User: What is the target, and where does the binder sit on it?

The target sequence: MAAKSATVVVEHETGLHARPASMFVQTASKFETDISVRKAGGETEVDAKSSIAVLSLGVGPDEEIVITADGNDGEQAVERLVELVRNDFDLDT

The starting minibinder: SDALARSLRRLARRDPDAVARFALLAYLTMYEAAVEIYGEEPDDDDPNLQEIVNFFYRNFGRNPAFKAALLRATRGLPPEQRRQSADLVRRLQ

Predicted structure:
């Protein structure tokens, strides 16, 4: 089954840390599929459902990330996370 | 992912204080995120805080140098942060 991927810019002033990281991990955790995330320019892929891993990735403001998911709800997972990031983590979901 | 755990175990052999500081930073970062998201201090059941505790327990819970470093790093914290991180410190002893 083919993986779904999307690239999105993290514009939030803290990057993917603190509240953005928590919202990202919580949202990713709602899906059963495996979800990974990496910096667009990097090779290190981490579990998007892990707070410690996401924090360790070190995503700063205006950096691009690549979100990858597979399985039955992978497209929905990627779309939902891209929407969250594009709305500057300002969704009540 | 095992990559972060391997990197931190390697670092702990040379600089357990750096690993302890990272544990406290990660925990306090997600603590602050929870306060911002929910408008109140998180309890022991917050999934992000629990994941961090479990990660460090599995990888460093039997490491005396890490345990000592964690106590040293905690003494360097402002009183409020020392209070906020007390559960992490207690459970990793």
């Amino acid at each position: 089954m083919a993986a779904k991927s999307a690239t999105v810019v993290v514009e939030h002033e803290t990057g993917l840390h603190a509240r953005p990281a928590s919202m990202f991990v919580q949202t990713a955790s709602k899906f059963e599929t495996d979800i990974s995330v990496r910096k667009a320019g990097g090779e290190t892929e981490v579990d998007a459902k892990s707070s410690i891993a996401v924090l360790s990735l070190g995503v700063g403001p205006d950096e691009e990330i690549v979100i990858t998911a597979d399985g039955n709800d992978g497209e929905q997972a990627v779309e939902r996370l891209v929407e969250l990031v594009r709305n500057d983590f300002d969704l009540d979901t | 992912s095992d990559a972060l755990a391997r990197s931190l175990r390697r670092l702990a052999r040379r600089d357990p204080d750096a690993v302890a500081r990272f544990a406290l930073l990660a925990y306090l970062t997600m603590y602050e995120a929870a306060v911002e998201i929910y408008g109140e201090e998180p309890d022991d059941d917050d999934p992000n805080l629990q994941e961090i505790v479990n990660f460090f327990y599995r990888n460093f819970g039997r490491n005396p140098a890490f345990k000592a470093a964690l106590l040293r790093a905690t003494r360097g914290l402002p009183p409020e942060q020392r209070r906020q991180s007390a559960d992490l410190v207690r459970r990793l002893q």

Reply: The target is the phosphocarrier protein HPr from Halobacteria. Its site is mostly helical, spanning Ala18 to Gln26 on one side and Ser50 to Ser56 on the other. The 93-residue binder meets it mainly through helices 2 and 3. Every structure here is computed rather than measured, as is every gain, loss or tie.

User: What happens with L4F, E36Y, Y38P and E51D?

Reply: This candidate is predicted to impair binding severely. It has no reliable placement on the target. Proline may disturb binder helix 2, and aspartate may fall short of Glu51's hydrogen bonds to target Ser50, Ser51 and Ile52, but no single replacement can be blamed.

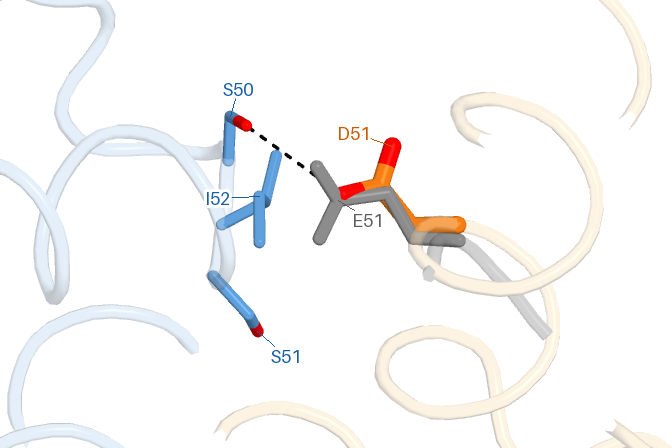
E51D beside target Ser50, Ser51 and Ile52, with the old side chain gray, the new one orange and the target's residues blue. Here and below, any dashes link polar atoms that lie close in one sampled model; the text follows the consensus of the predictions, so the two can differ.

User: And I37V alone?

Reply: It comes out far behind the start in the prediction. Binder Ile37 rests against target Arg19 and Met23, whereas valine only grazes Ser22. Binder Tyr38 also loses its hydrogen bond to target Gln26. Valine is just one carbon smaller, so reach seems to matter here.

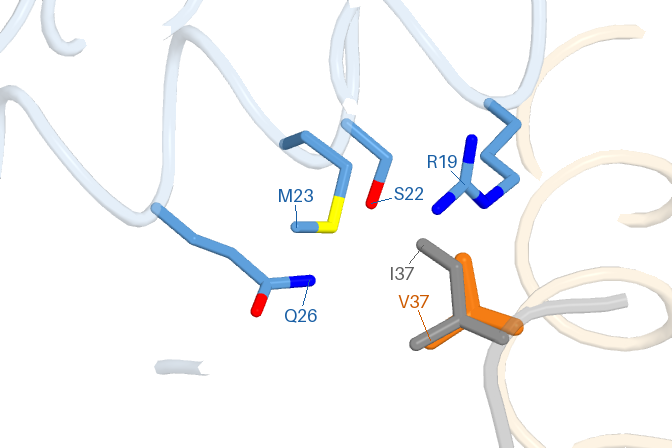
I37V with target Arg19, Ser22, Met23 and Gln26.

User: What about I37Y?

Reply: It is predicted to destabilize the complex greatly. No dependable binding arrangement emerges. Taken with valine, this suggests that the position needs a particular shape, which a bulky aromatic ring does not supply.

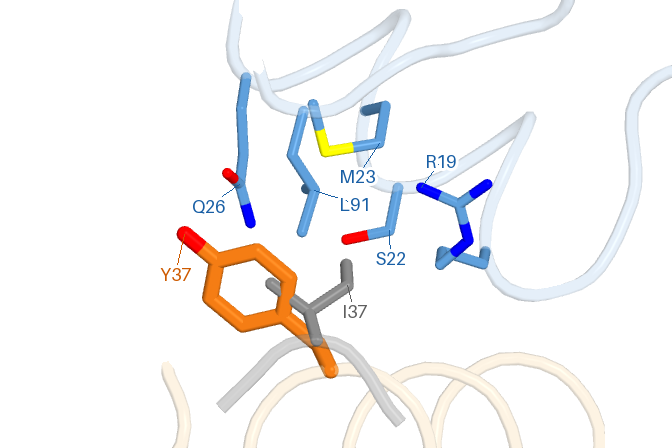
I37Y among target Arg19, Met23, Gln26 and Leu91.

User: How do L4E, T29F, E36Y and I37T fare?

Reply: They fall far behind the start in the prediction. The binder's placement is uncertain, so new contacts cannot be read. Putting a charge where binder Leu4 meets target Ile52, and making binder Ile37 smaller and polar, are both plausible costs.

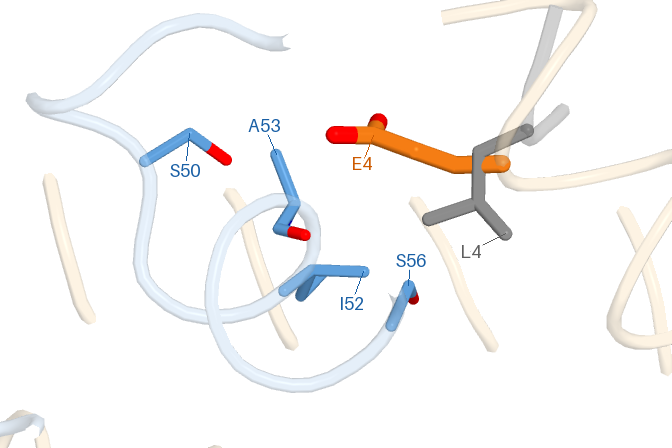
L4E near target Ser50, Ile52, Ala53 and Ser56.

User: What do A33Q, E36D, N48L and I52V do?

Reply: They are predicted to impair binding heavily. Again the binder finds no convincing position. Leucine cannot make binder Asn48's hydrogen bonds to target Ser22 and Ser51, and glutamine may crowd the spot where binder Ala33 meets target Ala18.

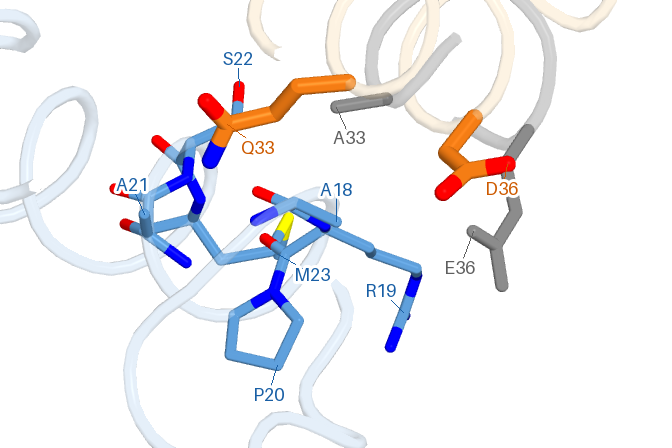
A33Q and E36D laid onto the earlier design's pose, beside target Ala18 through Met23.

User: And D43G with N48Q?

Reply: This pair is predicted to improve binding, and the candidate becomes the running best. Binder Gln48 keeps the hydrogen bonds to target Ser22 and Ser51 and adds one to the Ser22 backbone, although binder Glu51 loses its bond to the backbone of target Ile52. The longer amide may explain the gain. Binder position 43 lies in a loop with no lasting target contact before or after, but glycine's flexibility could contribute too.

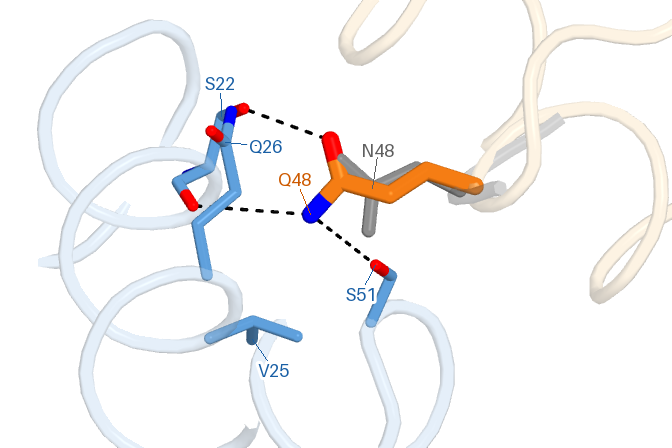
N48Q with target Ser22, Val25, Gln26 and Ser51.

User: What does A26F do?

Reply: It comes out ahead in the prediction and joins D43G and N48Q in the running best. Ala26, on binder helix 2, hardly reaches target Ile52 and Leu55. Phenylalanine lies against both and against Ser51, probably filling an underused hydrophobic space.

The binder also shifts. Its Thr29 gains contact with target Arg19, its Met30 with Gln26 and its Ala33 with Ser22, while its Leu4 leaves target Ser56 and its Phe22 leaves Ile52 and Ser56. Some of the benefit may come from this repositioning.

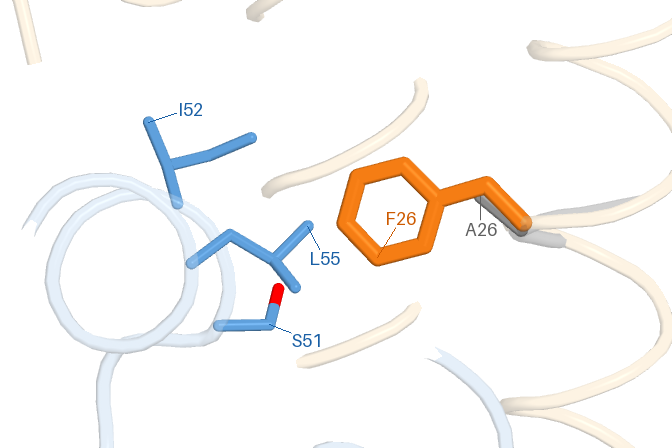
A26F beside target Ser51, Ile52 and Leu55, with the old binder laid onto the new pose.

User: How about S1V, F26Y, I37R and Q48S?

Reply: Together they are predicted to destabilize the complex. Binder Val1 reaches target Ile52, while binder Tyr26 leaves it and bonds to the Ser51 backbone. Binder Arg37 bonds to target Gln26 and Ser29 but gives up Met23, Thr27 and Leu91. The short binder Ser48 loses the bonds to target Ser29 and Lys49, and the salt bridge from binder Glu36 to target Arg19 disappears. The new contacts apparently do not repay these losses.

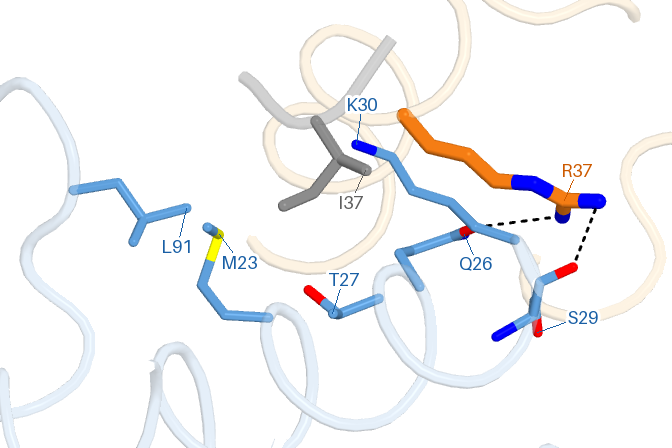
I37R among target Met23, Gln26, Ser29, Lys30 and Leu91.

User: What about Q48G and F55L?

Reply: The prediction puts them far behind the running best. Binder Gln48 lies along target Val25 and Gln26 and bonds to Ser29 and the Lys49 backbone, whereas glycine merely brushes Ser51 and may loosen binder helix 3. Binder Leu55 still meets target Ile52, so the missing amide is the likelier cause.

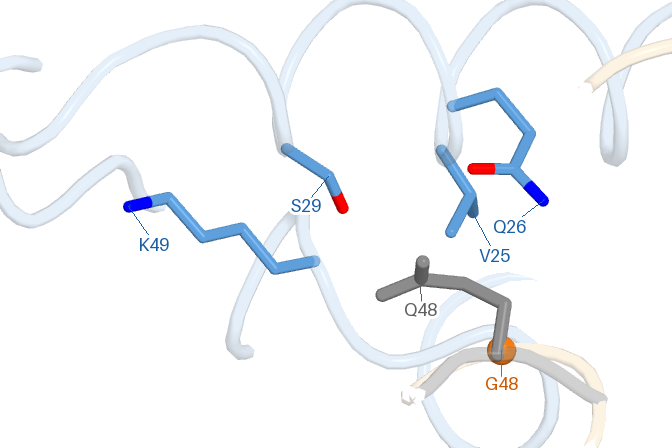
Q48G with target Val25, Gln26, Ser29 and Lys49.

User: And L4V with F55I?

Reply: Predicted binding is essentially unchanged, and neither is kept. Binder Val4 touches target Ile52 and Ser56 as well as Leu55, and binder Ile55 meets target Ile52 as phenylalanine does. Both positions seem to tolerate other hydrophobic side chains.

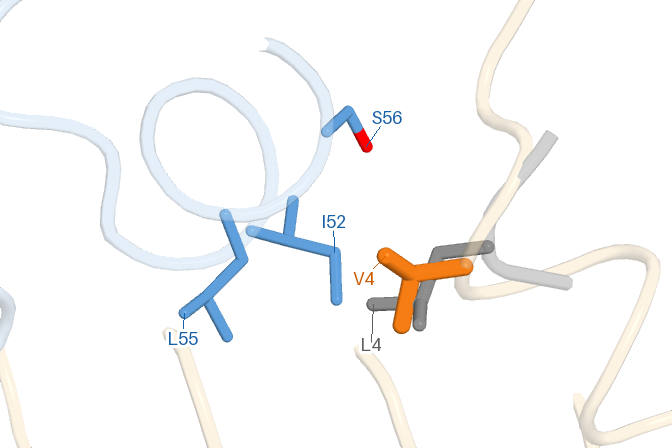
L4V beside target Ile52, Leu55 and Ser56.

User: What comes of M30F and A34G?

Reply: They are predicted to impair binding. Binder Phe30 keeps methionine's contacts with target Ser22 and Val25 and adds Ser51, but trades packing against Gln26 for a bond from its own backbone. Binder position 34 only skims target Gln26 either way. The rigid ring may fit less well, or glycine may weaken helix 2.

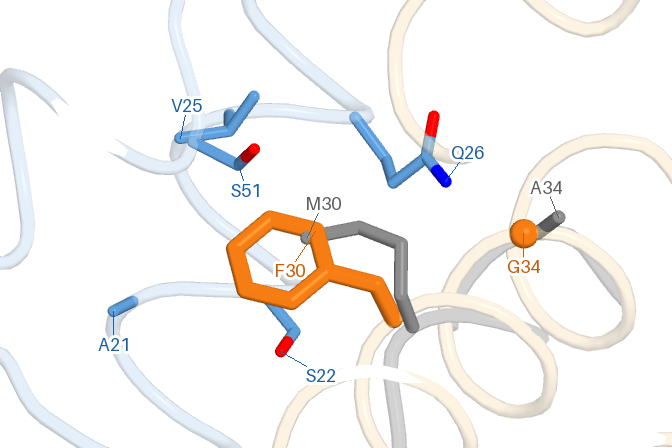
M30F and A34G with target Ser22, Val25, Gln26 and Ser51.

User: How do L25E, D46N, Q48N and T74S fare?

Reply: They are predicted to stabilize the complex, and all four enter the running best. In the binder's loop, Asn46 hydrogen-bonds to target Gln26, which Asp46 scarcely touches. Unlike aspartate, asparagine can both donate and accept such bonds. Binder position 48 returns to asparagine and keeps glutamine's contacts, so the extra length seems unnecessary in the shifted pose.

The backbone of binder Met30 also bonds to target Gln26, and binder Glu51 regains the backbone of target Ile52. Binder Glu25 and Ser74 make no persistent target contact. The richer network is a plausible cause, though no replacement is isolated.

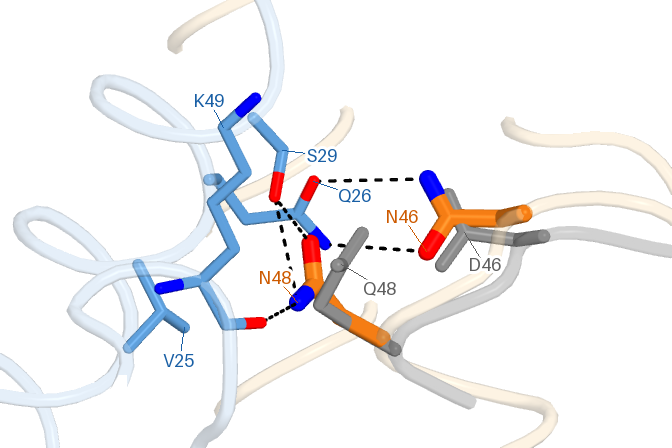
Q48N and D46N with target Val25, Gln26, Ser29 and Lys49.

User: What about E36D, Y38H, N46W and N48F?

Reply: This candidate lands far behind in the prediction. Binder Asp36 keeps the salt bridge to target Arg19 but leaves Met23, and binder His38 gains a bond to target Gln26. However, binder Trp46 has no stable contact, and Phe48 cannot bond to target Ser29 or Lys49. Exchanging both amides for aromatic rings probably dismantles the polar network.

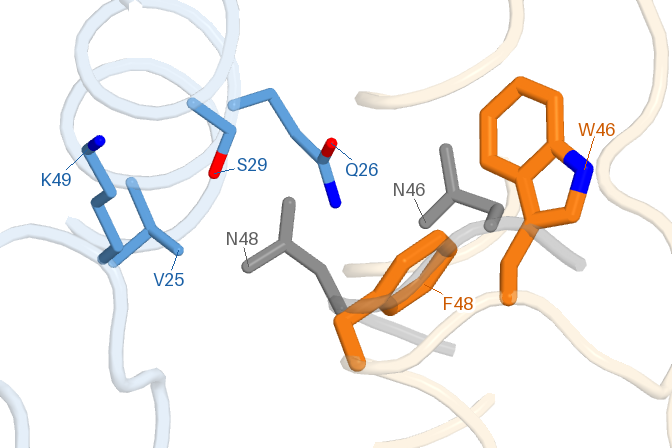
N48F and N46W near target Val25, Gln26, Ser29 and Lys49.

User: And T29Y, I37W, E51I and F55W?

Reply: They are predicted to destabilize the complex severely. There is no trustworthy pose to inspect. Three enlarged side chains may overcrowd the interface, while isoleucine removes binder Glu51's hydrogen-bonding group.

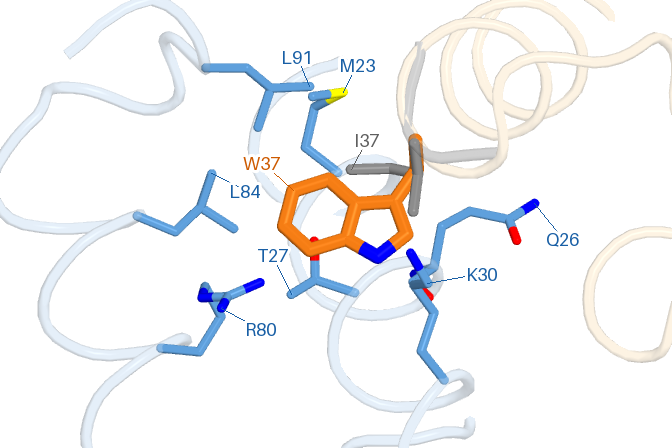
I37W laid onto the earlier design's pose, among target Met23, Gln26, Thr27, Lys30 and Leu91.

User: What do S1I and E51I do?

Reply: The pair is predicted to impair binding greatly. Binder Glu51 bonds to target Ser50 and Ser51 and to the backbone of Ser51 and Ile52, at the start of a helix, where exposed NH groups suit a carboxylate. Isoleucine retains only the packing against target Ile52, and binder Asn48 loses its bond to target Lys49. Binder Ile1 adds contacts with target Ile52 and Ser56, apparently too little to compensate.

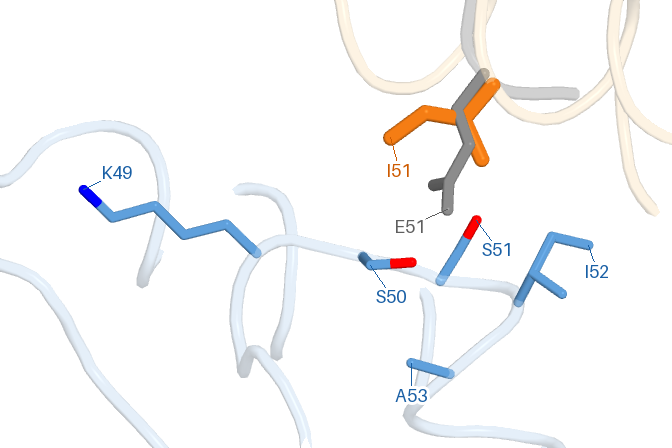
E51I beside target Lys49 through Ala53.

User: How about A3Y and L4F?

Reply: They come out about level in the prediction, so the running best stands. Binder position 3 stays out of steady contact, and Phe4 meets target Ile52 in place of Leu55, seemingly an even hydrophobic trade.

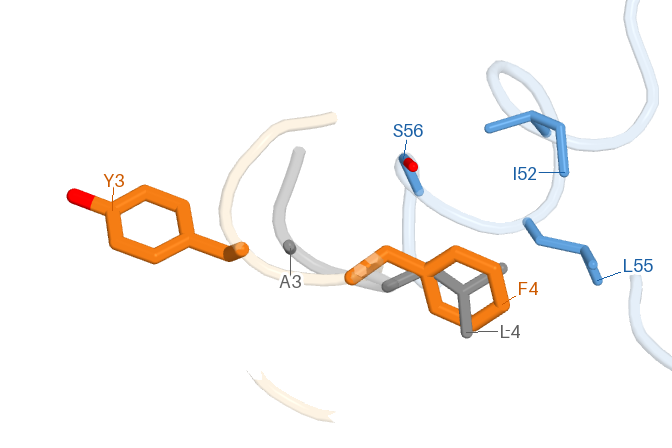
L4F and A3Y with target Ile52, Leu55 and Ser56.

User: What happens with E36I, I37L, Y38L and N46R?

Reply: This candidate comes out behind in the prediction. Binder Ile36 still touches target Met23 but cannot pair with Arg19. Binder Leu37 loses target Leu91, and binder Leu38 loses target Lys30. Although binder Arg46 keeps the bond to target Gln26, binder Asn48 loses its bond to Lys49. These losses may add up.

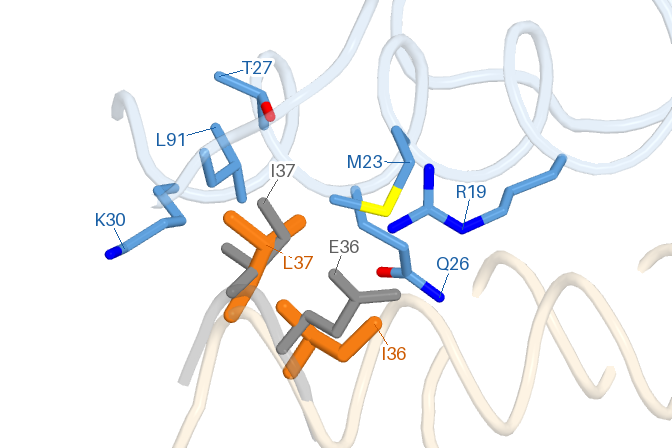
I37L and E36I among target Arg19, Met23, Thr27, Lys30 and Leu91.

User: And I37K with N48F?

Reply: They are predicted to destabilize the complex sharply. Binder Lys37 bonds to target Thr27 but leaves Met23 and brings a positive charge close to Lys30. Binder Phe48 covers target Val25, Gln26 and Ser29 without asparagine's hydrogen bonds. Repulsion and lost bonding probably both contribute.

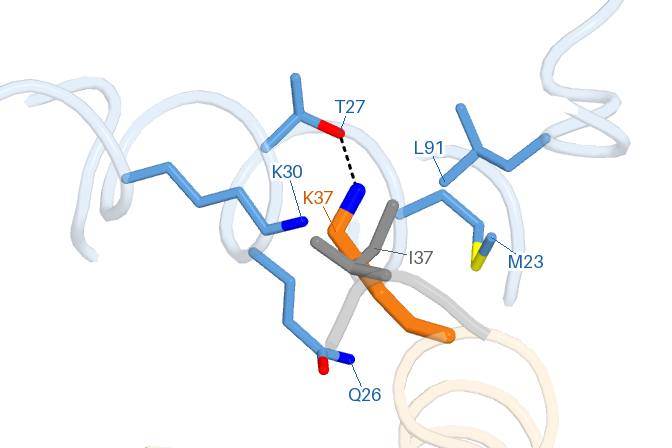
I37K with target Met23, Gln26, Thr27, Lys30 and Leu91.

User: Which candidate is best overall?

Reply: The one carrying L25E, A26F, D43G, D46N and T74S, with position 48 back at asparagine. It comes out far ahead of the start in the prediction, with a confidently modelled interface.

Its sequence: SDALARSLRRLARRDPDAVARFALEFYLTMYEAAVEIYGEEPGDDNPNLQEIVNFFYRNFGRNPAFKAALLRASRGLPPEQRRQSADLVRRLQ

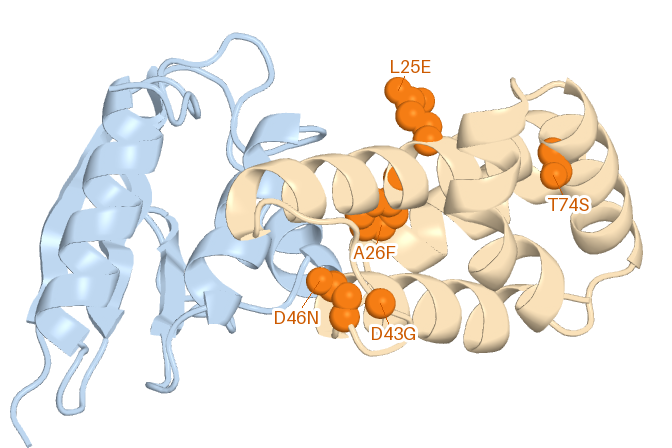
The whole final complex, with the target pale blue, the binder pale orange and side chains that differ from the start as orange spheres.

User: What does this target want from a binder?

Reply: The predictions favor well-fitted hydrophobic side chains along binder helix 2: Phe26 against target Ile52 and Leu55, Met30 against Ser22 and Val25, and Ile37 against Met23, Thr27 and Leu91. The evidence is clearest at binder positions 26 and 37, where replacements appear alone.

They also favor specific polar partners: binder Glu36 for target Arg19, binder Asn46 for target Gln26, an amide at binder position 48 for target Ser29 and the Lys49 backbone, and binder Glu51 for target Ser50 through Ile52. Binder positions 4 and 55 appear to accept several hydrophobic shapes.

They disfavor smaller, aromatic or positively charged residues at binder position 37, losing the amide at 48, and shortening or removing the carboxylate side chain at 51, although much of that evidence comes from combined replacements.